The target is a DUF7689 domain-containing protein from the Terrabacteria group.

Target sequence: MNGRLEYRKLLRFPNLENTEYEVTSEETVDYNCFAFVAGEEDCRWDPVDPDGYWPDGVPRELTLDAFIKAYQTIGYECCDNGEIEPGFQKIAIYTYNGEPQHAAIQEENGMWKSKLGDWEDIQHELKGLENPNYYGVVQQILKRPVNLLK

Starting nanobody, numbered sequentially along the chain: QVQLVESGGGLVQAGGSLRLSCAASGATSSLDEVTWFRQAPGKEREFVAAVLLGGGRTTYLPSVKGRFTISRDNAKNTVYLQMSSLKPEDTAVYYCGGLVLISGFAMSTKEYWGQGTQVTVSS

Predicted starting complex, target first:
């Protein structure tokens, strides 16, 4: 891989041509973006697919509230911005028509990384993956304390 | 569950034109994107043009932009590649590929490919 998406993949992400990004993995179906931001690369977080992982006690619904609750089970709380905040790890949930369609996790340098469905992992700017007709827009930021003993 | 069949290839003189067709059949309601690729002997498969069927947004390989146009006819479930000002370096087998969203792009997708159609541009 040469760090660039194939031209056809750029069609879904109109902001990538004018923002910084780098492809950081091969394609894989082993995990989705929601699992990726939870630190999981061997399962899919999916509330609709009965074979997908979903935290116990959280409604199995494709809704922003259900996804917020899912990430709260691993220590996240709602946050009102995506700025670097020392001592905290941040993630973002993107929604289209009110439904979660993507998630990304913030890196120490203020860039973000995420999984593009069944495609590659990508490092990108927060709004670099917005598409009002597909992934939608960033709708919710969540943060949790960085655990130095982990 | 989606079948894609290309047609419209052939032999053409440099400077000429061809229109390729990619006819889709089967469970086409979940077909979200159609892409043309090409592969010349001894070379890697190369992206040519793509269209998102939901919004009609298109993109092109820079070397064909302005010469090739991708379009669609939803009534016929067909995507076209109009090729103009053809050059010998456009000689290749042209394939159409389709991306189907199974449970949304974030969750699951599937790609389908046609068998290809030969385009030969003679000087």
């Amino acid at each position: 891989m040469n760090g660039r998406l194939e031209y056809r993949k750029l069609l879904r992400f109109p902001n990538l041509e004018n923002t910084e990004y780098e492809v950081t993995s091969e394609e894989t179906v082993d995990y989705n973006c929601f699992a990726f931001v939870a630190g999981e690369e061997d399962c899919r977080w999916d509330p609709v697919d009965p074979d997908g992982y979903w935290p116990d006690g959280v409604p199995r619904e494709l809704t922003l509230d259900a996804f917020i609750k899912a990430y709260q089970t691993i220590g996240y709380e709602c946050c009102d911005n995506g700025e670097i905040e020392p001592g905290f790890q941040k993630i973002a949930i993107y929604t289209y028509n009110g439904e979660p369609q993507h998630a990304a996790i913030q890196e120490e340098n203020g860039m973000w990384k995420s999984k593009l469905g069944d495609w590659e992992d990508i490092q990108h700017e927060l709004k670099g993956l917005e598409n009002p007709n597909y992934y939608g827009v960033v709708q919710q930021i969540l943060k949790r304390p960085v655990n130095l003993l982990k | 569950q989606v079948q894609l069949v290309e047609s419209g290839g052939g032999l053409v003189q440099a400077g000429g034109s061809l229109r390729l067709s990619c006819a889709a059949s089967g469970a086409t309601s979940s077909l979200d994107e159609v892409t043309w690729f090409r592969q010349a002997p001894g070379k890697e498969r190369e992206f040519v043009a793509a269209v998102l069927l939901g919004g009609g947004r298109t993109t092109y390989l820079p070397s064909v932009k302005g010469r090739f146009t991708i379009s669609r006819d939803n009534a016929k479930n067909t995507v076209y590649l109009q090729m103009s000002s053809l050059k010998p370096e456009d000689t290749a087998v042209y394939y159409c590929g389709g991306l189907v969203l199974i449970s949304g792009f974030a969750m699951s997708t599937k790609e389908y490919w046609g068998q290809g159609t030969q385009v030969t541009v003679s000087s």

All structures and binding changes described here are computational predictions, and none has been confirmed by measurement.

Our model suggests that F105W, S108Q and E111L, all in the binder's CDR3, leave recognition of the target about the same. F105 sits against target R12, F13, L116, W119 and Y135, whereas W105 occupies another patch around F34, L62 and F67. Q108 meets target R44. L111 gives up a salt bridge to target R8, but binder E33 forms one, which may compensate.

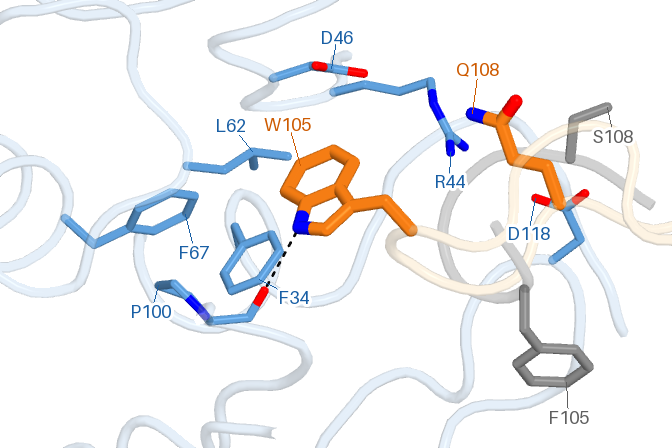
F105W and S108Q near target F34, R44, D46 and L62, with old side chains gray, new ones orange and target residues blue. Throughout, dashed lines are the polar contacts of just the one model drawn; the text counts only contacts that most of the models share.

L52N with F105W is predicted to make the nanobody a far looser binder than the running best, still the starting design. In CDR2, L52 rests on target L11, R12 and Y134, and the variant has no reliable pose. Since F105W is tolerated above, putting a polar amide at this hydrophobic contact is the likelier cause.

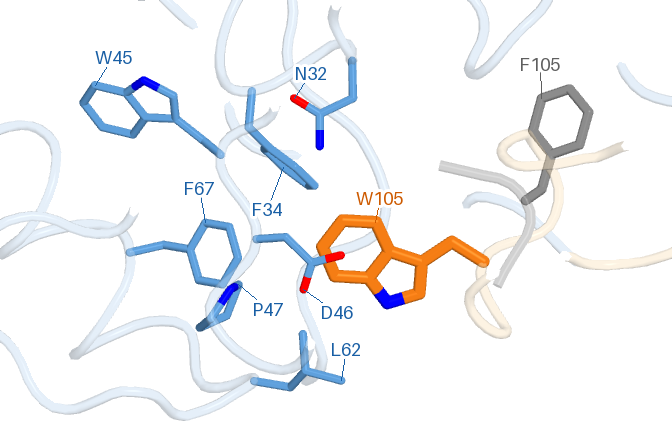
F105W beside target F34, D46, L62 and F67.

With L52G, A106G and M107F, predicted affinity falls sharply, and the binder cannot be placed with confidence. The glycines remove side chains that touch target L11 and F34, respectively, and may also loosen CDR2 and CDR3. The effect of M107F cannot be separated from theirs.

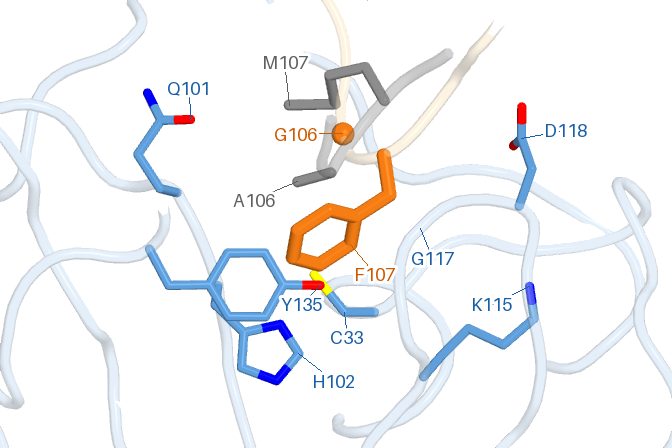
M107F and A106G near target Q101, G117, D118 and Y135.

Binding after T35G and S108P is computed to be much weaker. T35, in CDR1, lies against target R8, while S108 only grazes target D118. Glycine may remove support for the arginine and proline may distort CDR3, but there is no dependable structure to check either idea.

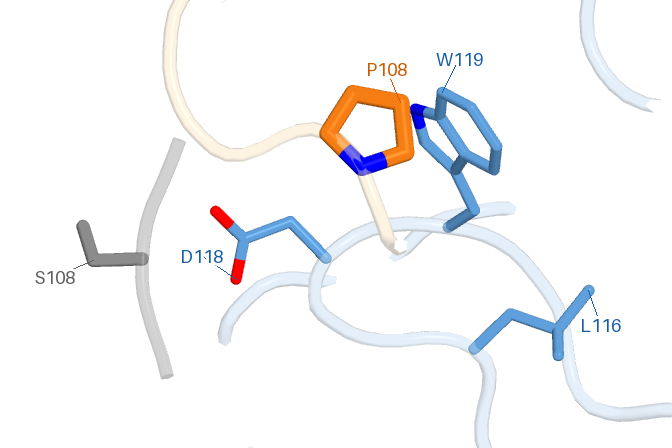
S108P beside target L116, D118 and W119.

Our model suggests that D32H, V51T and L101Y greatly hinder recognition. In CDR1, D32 forms a salt bridge with target R12 and a hydrogen bond with Y134, whereas binder V51 and L101 hardly reach the target. Losing the negative charge may matter, though the new pose is uncertain and any of the mutations could contribute.

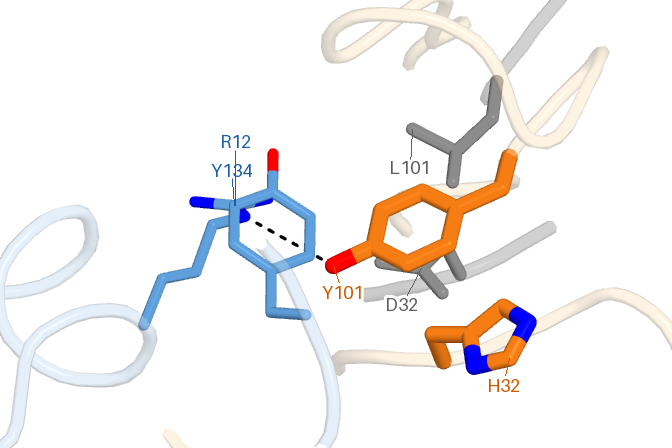
D32H and L101Y with target R12 and Y134.

F105I with S108K is expected to make the binder neither tighter nor looser than the running best. I105 lies on target F34 and D46, away from the phenylalanine's site by W119 and Y135. K108 only skims the surface, as the serine does. The original contacts of position 105 thus appear replaceable.

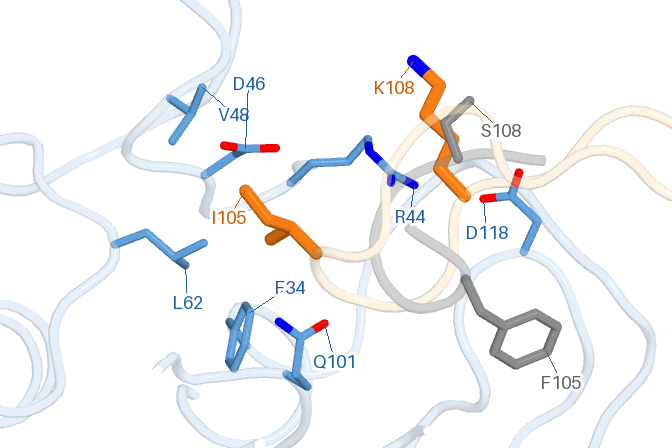
F105I and S108K near target F34, R44, D46 and D118.

When the binder carries D32E, S108N and T109S, its modelled affinity falls. The mutations are conservative, but D32 pairs with target R12 and T109 hydrogen-bonds to target D118, and such bonds are sensitive to geometry. No convincing pose emerges, so the cause stays open.

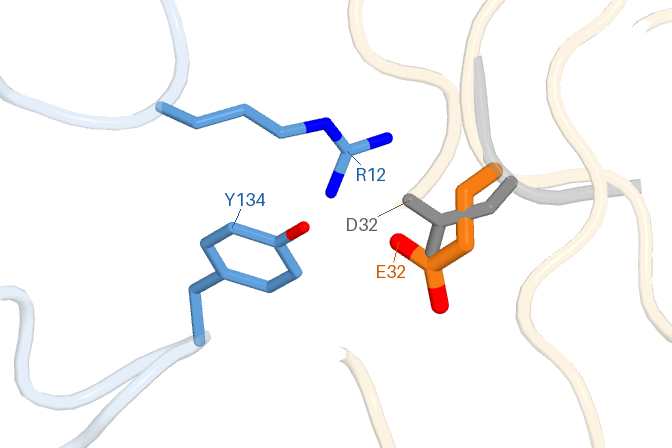
D32E beside target R12 and Y134.

Binding after R57L and A106Q is predicted to be about the same. In CDR2, R57 hydrogen-bonds to the backbone of target L11 and leans on L11 and P14; leucine keeps only a faint contact. Q106 trades alanine's contact with target F34 for hydrogen bonds to N32 and D46, possibly offsetting that loss.

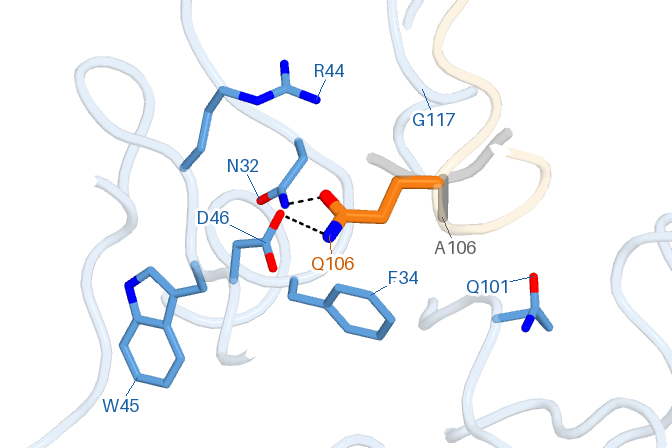
A106Q among target N32, F34 and D46.

Our model suggests that D32E, A106S and M107G have little net effect on recognition. E32 loses the bonds to target R12 and Y134, and G107 loses methionine's packing against target F34 and D46. In possible compensation, the S106 backbone bonds to target R44 and binder E33 gains a salt bridge to target R8.

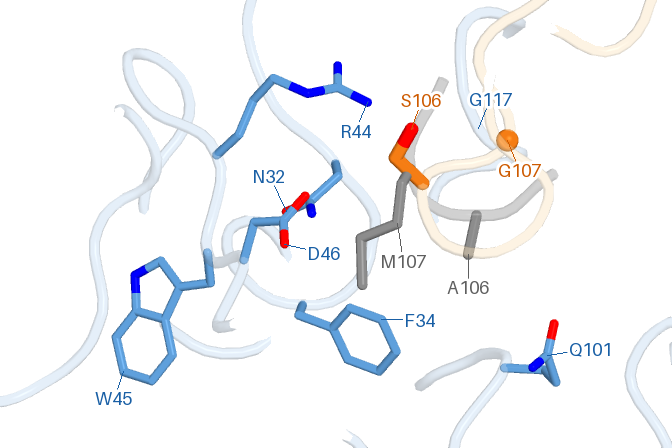
M107G and A106S near target F34, R44, D46 and G117.

R57T, L99H and L101M are predicted to give a looser binder than the running best. Threonine is probably too short for arginine's bond to the target L11 backbone, and histidine puts a polar ring where CDR3's L99 meets target W119. Both are inferences, since the variant's placement is unresolved.

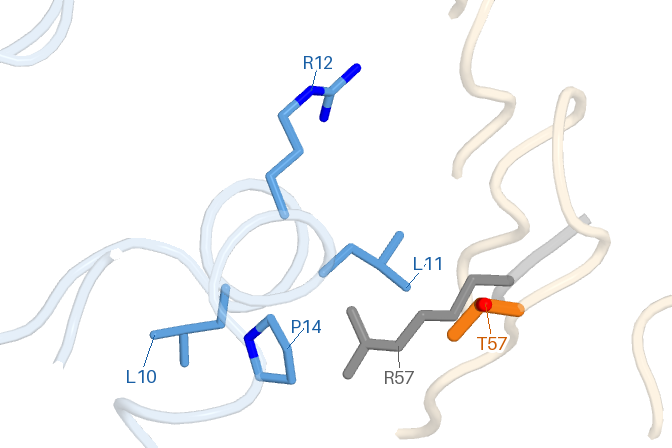
R57T beside target L11 and P14.

Through R57S, L101K and F105L, computed affinity drops. S57 loses the hydrogen bond to target L11, and K101 finds no lasting partner. L105 contacts target F34 and L62 instead of the W119 patch, and binder T109 loses its backbone bond to target D118. Other variants tolerate replacing R57 or F105, so the cost may be cumulative or come from the lysine.

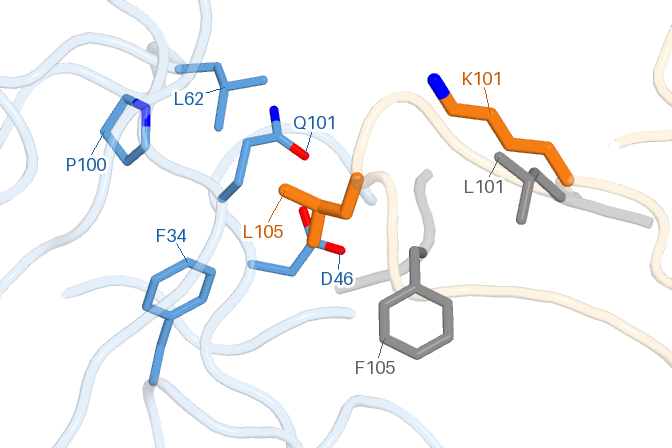
F105L and L101K with target F34, D46, L62 and Q101.

Binding after E33K and A50L is predicted to be far weaker, with no trustworthy pose. E33, in CDR1, forms a salt bridge with target R12, so lysine plausibly turns attraction into repulsion. Leucine at CDR2 position 50 may also crowd target R8 and L11, which alanine just brushes.

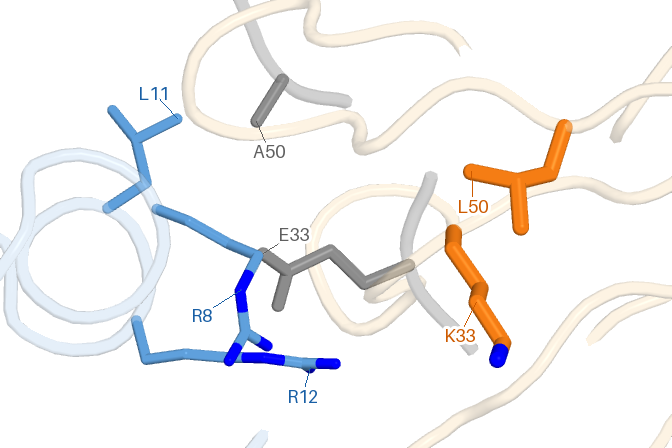
E33K and A50L with target R8, L11 and R12.

Our model suggests that E33Q with M107F enhances recognition, and this variant becomes the running best. Q33 replaces the salt bridge with hydrogen bonds to target R12 and the backbone of R8. F107 leaves methionine's site at target F34 and D46 to settle against R12, G117, W119 and Y135. An aromatic ring should suit these flat side chains, though neither mutation is tested alone.

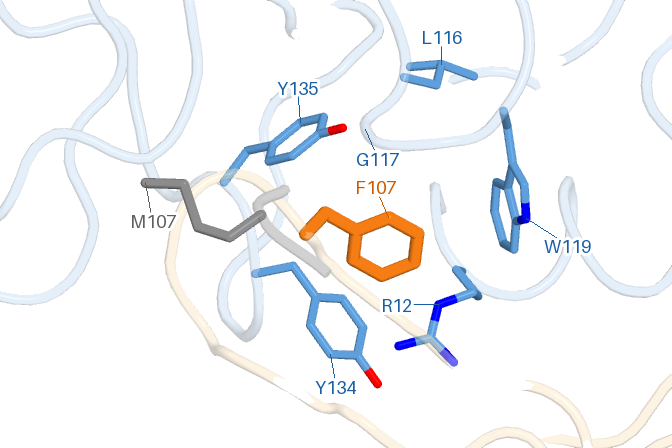
M107F among target R12, G117, W119 and Y135.

R57L, G104D and E111L are expected to loosen binding relative to this new running best. The hydrogen bond to the target L11 backbone and the salt bridge to R8 both disappear, while binder D104, like glycine, scarcely reaches target Q101. R57L and E111L are each tolerated in earlier variants, but here they coincide, and the binder's neutral Q33 cannot supply a replacement salt bridge, which may explain the difference.

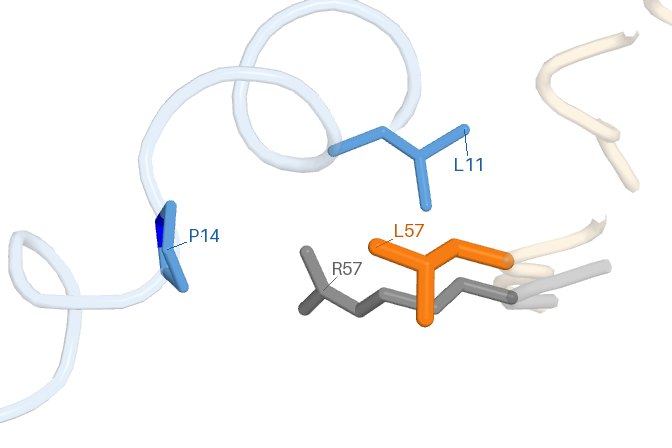
R57L beside target L11 and P14.

With G55D, F107Q and T109F, predicted affinity rises, and all three pass into the running best alongside Q33. F109 packs against target W119, which threonine only grazes, and D55 in CDR2 edges toward target N133. Binder L101 also gains contact with target Y134. These gains apparently outweigh the packing lost at 107, where glutamine only brushes target R44 and D118.

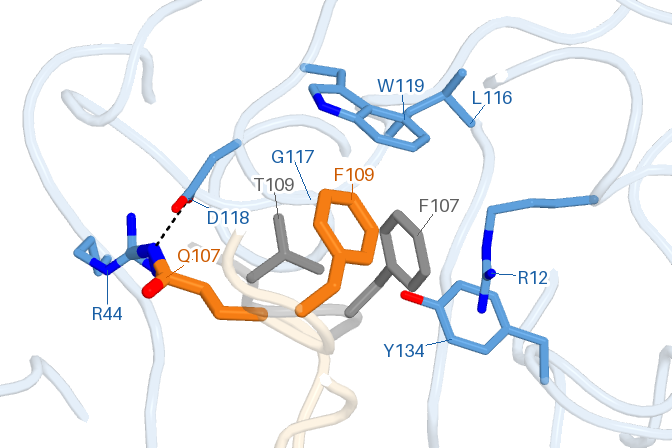
F107Q and T109F near target R12, R44, D118 and W119.

Binding after D32G, R57D and L101N is modelled as much weaker. The mutations remove the side chains that pair with target R12, bond to the L11 backbone and rest on Y134. Disturbing all three CDRs at once may be too much, but without a credible pose the losses cannot be apportioned.

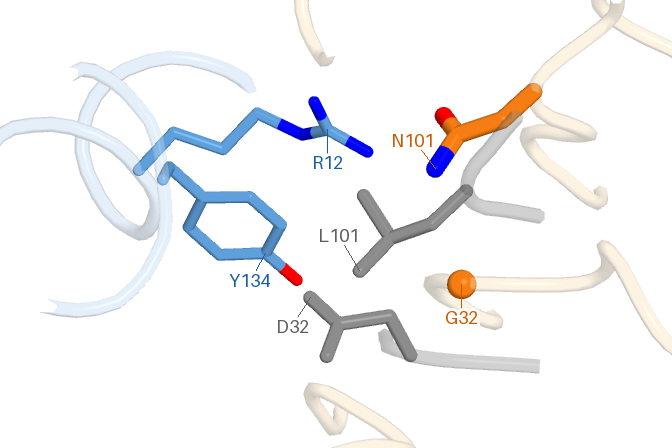
D32G and L101N with target R12 and Y134.

Our model suggests that Q33D, A106S and Q107F greatly enhance recognition, making this variant the running best. Where glutamine offers hydrogen bonds, D33 forms salt bridges with both target R8 and R12. F107 turns a marginal contact into packing against target F13, G117, W119, Y134 and Y135, while S106 touches the target only lightly. Binder T35 and D55 gain hydrogen bonds to target R8 and N133, respectively. The contacts point to charge pairing and aromatic packing, though no mutation is isolated.

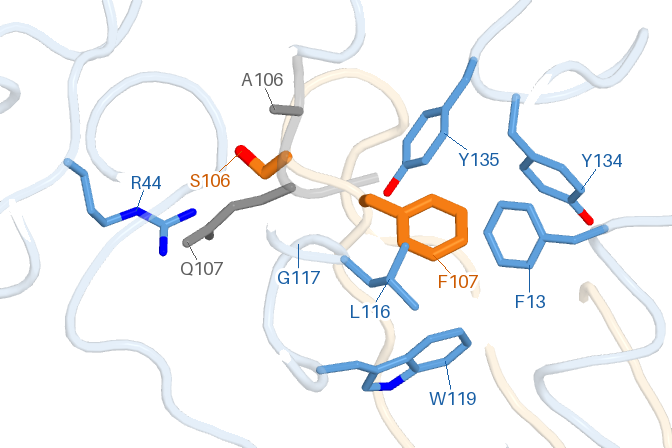
Q107F and A106S among target F13, R44, W119, Y134 and Y135.

This variant is the best overall. It differs from the start by E33D, G55D, A106S, M107F and T109F, and is predicted to bind far better, with a confidently modelled interface.

Final sequence: QVQLVESGGGLVQAGGSLRLSCAASGATSSLDDVTWFRQAPGKEREFVAAVLLGDGRTTYLPSVKGRFTISRDNAKNTVYLQMSSLKPEDTAVYYCGGLVLISGFSFSFKEYWGQGTQVTVSS

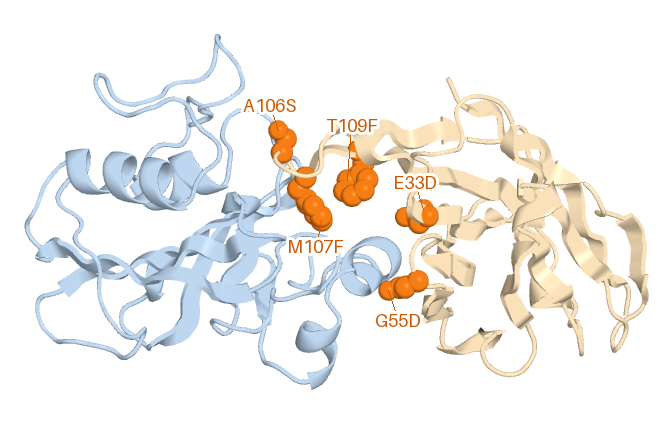
The whole final complex, with the target pale blue, the binder pale orange and side chains that differ from the start as orange spheres.

The predictions favor a binder that meets the target's helical R8 and R12 with acidic side chains: aspartate at 32 and 33, and glutamate at 111. They also favor phenylalanine at 107 and 109, which join binder L99 around target W119. Binder L52 supplies hydrophobic contact with target L11, while D55 and R57 hydrogen-bond to target N133 and the L11 backbone. Framework F37, F47 and P62 cover target R8 and Y7. Position 105 ends up near target F34, L62 and F67 and appears to accept other large hydrophobic residues, and 106 and 108 tolerate several polar ones.

The predictions argue against a positive charge at 33, losing the acid at 32, a polar residue or glycine at 52, glycine at 35 together with proline at 108, and giving up R57 without a compensating contact. Each of these comes from variants with several mutations, so the warnings are firmer for the combinations than for any single residue.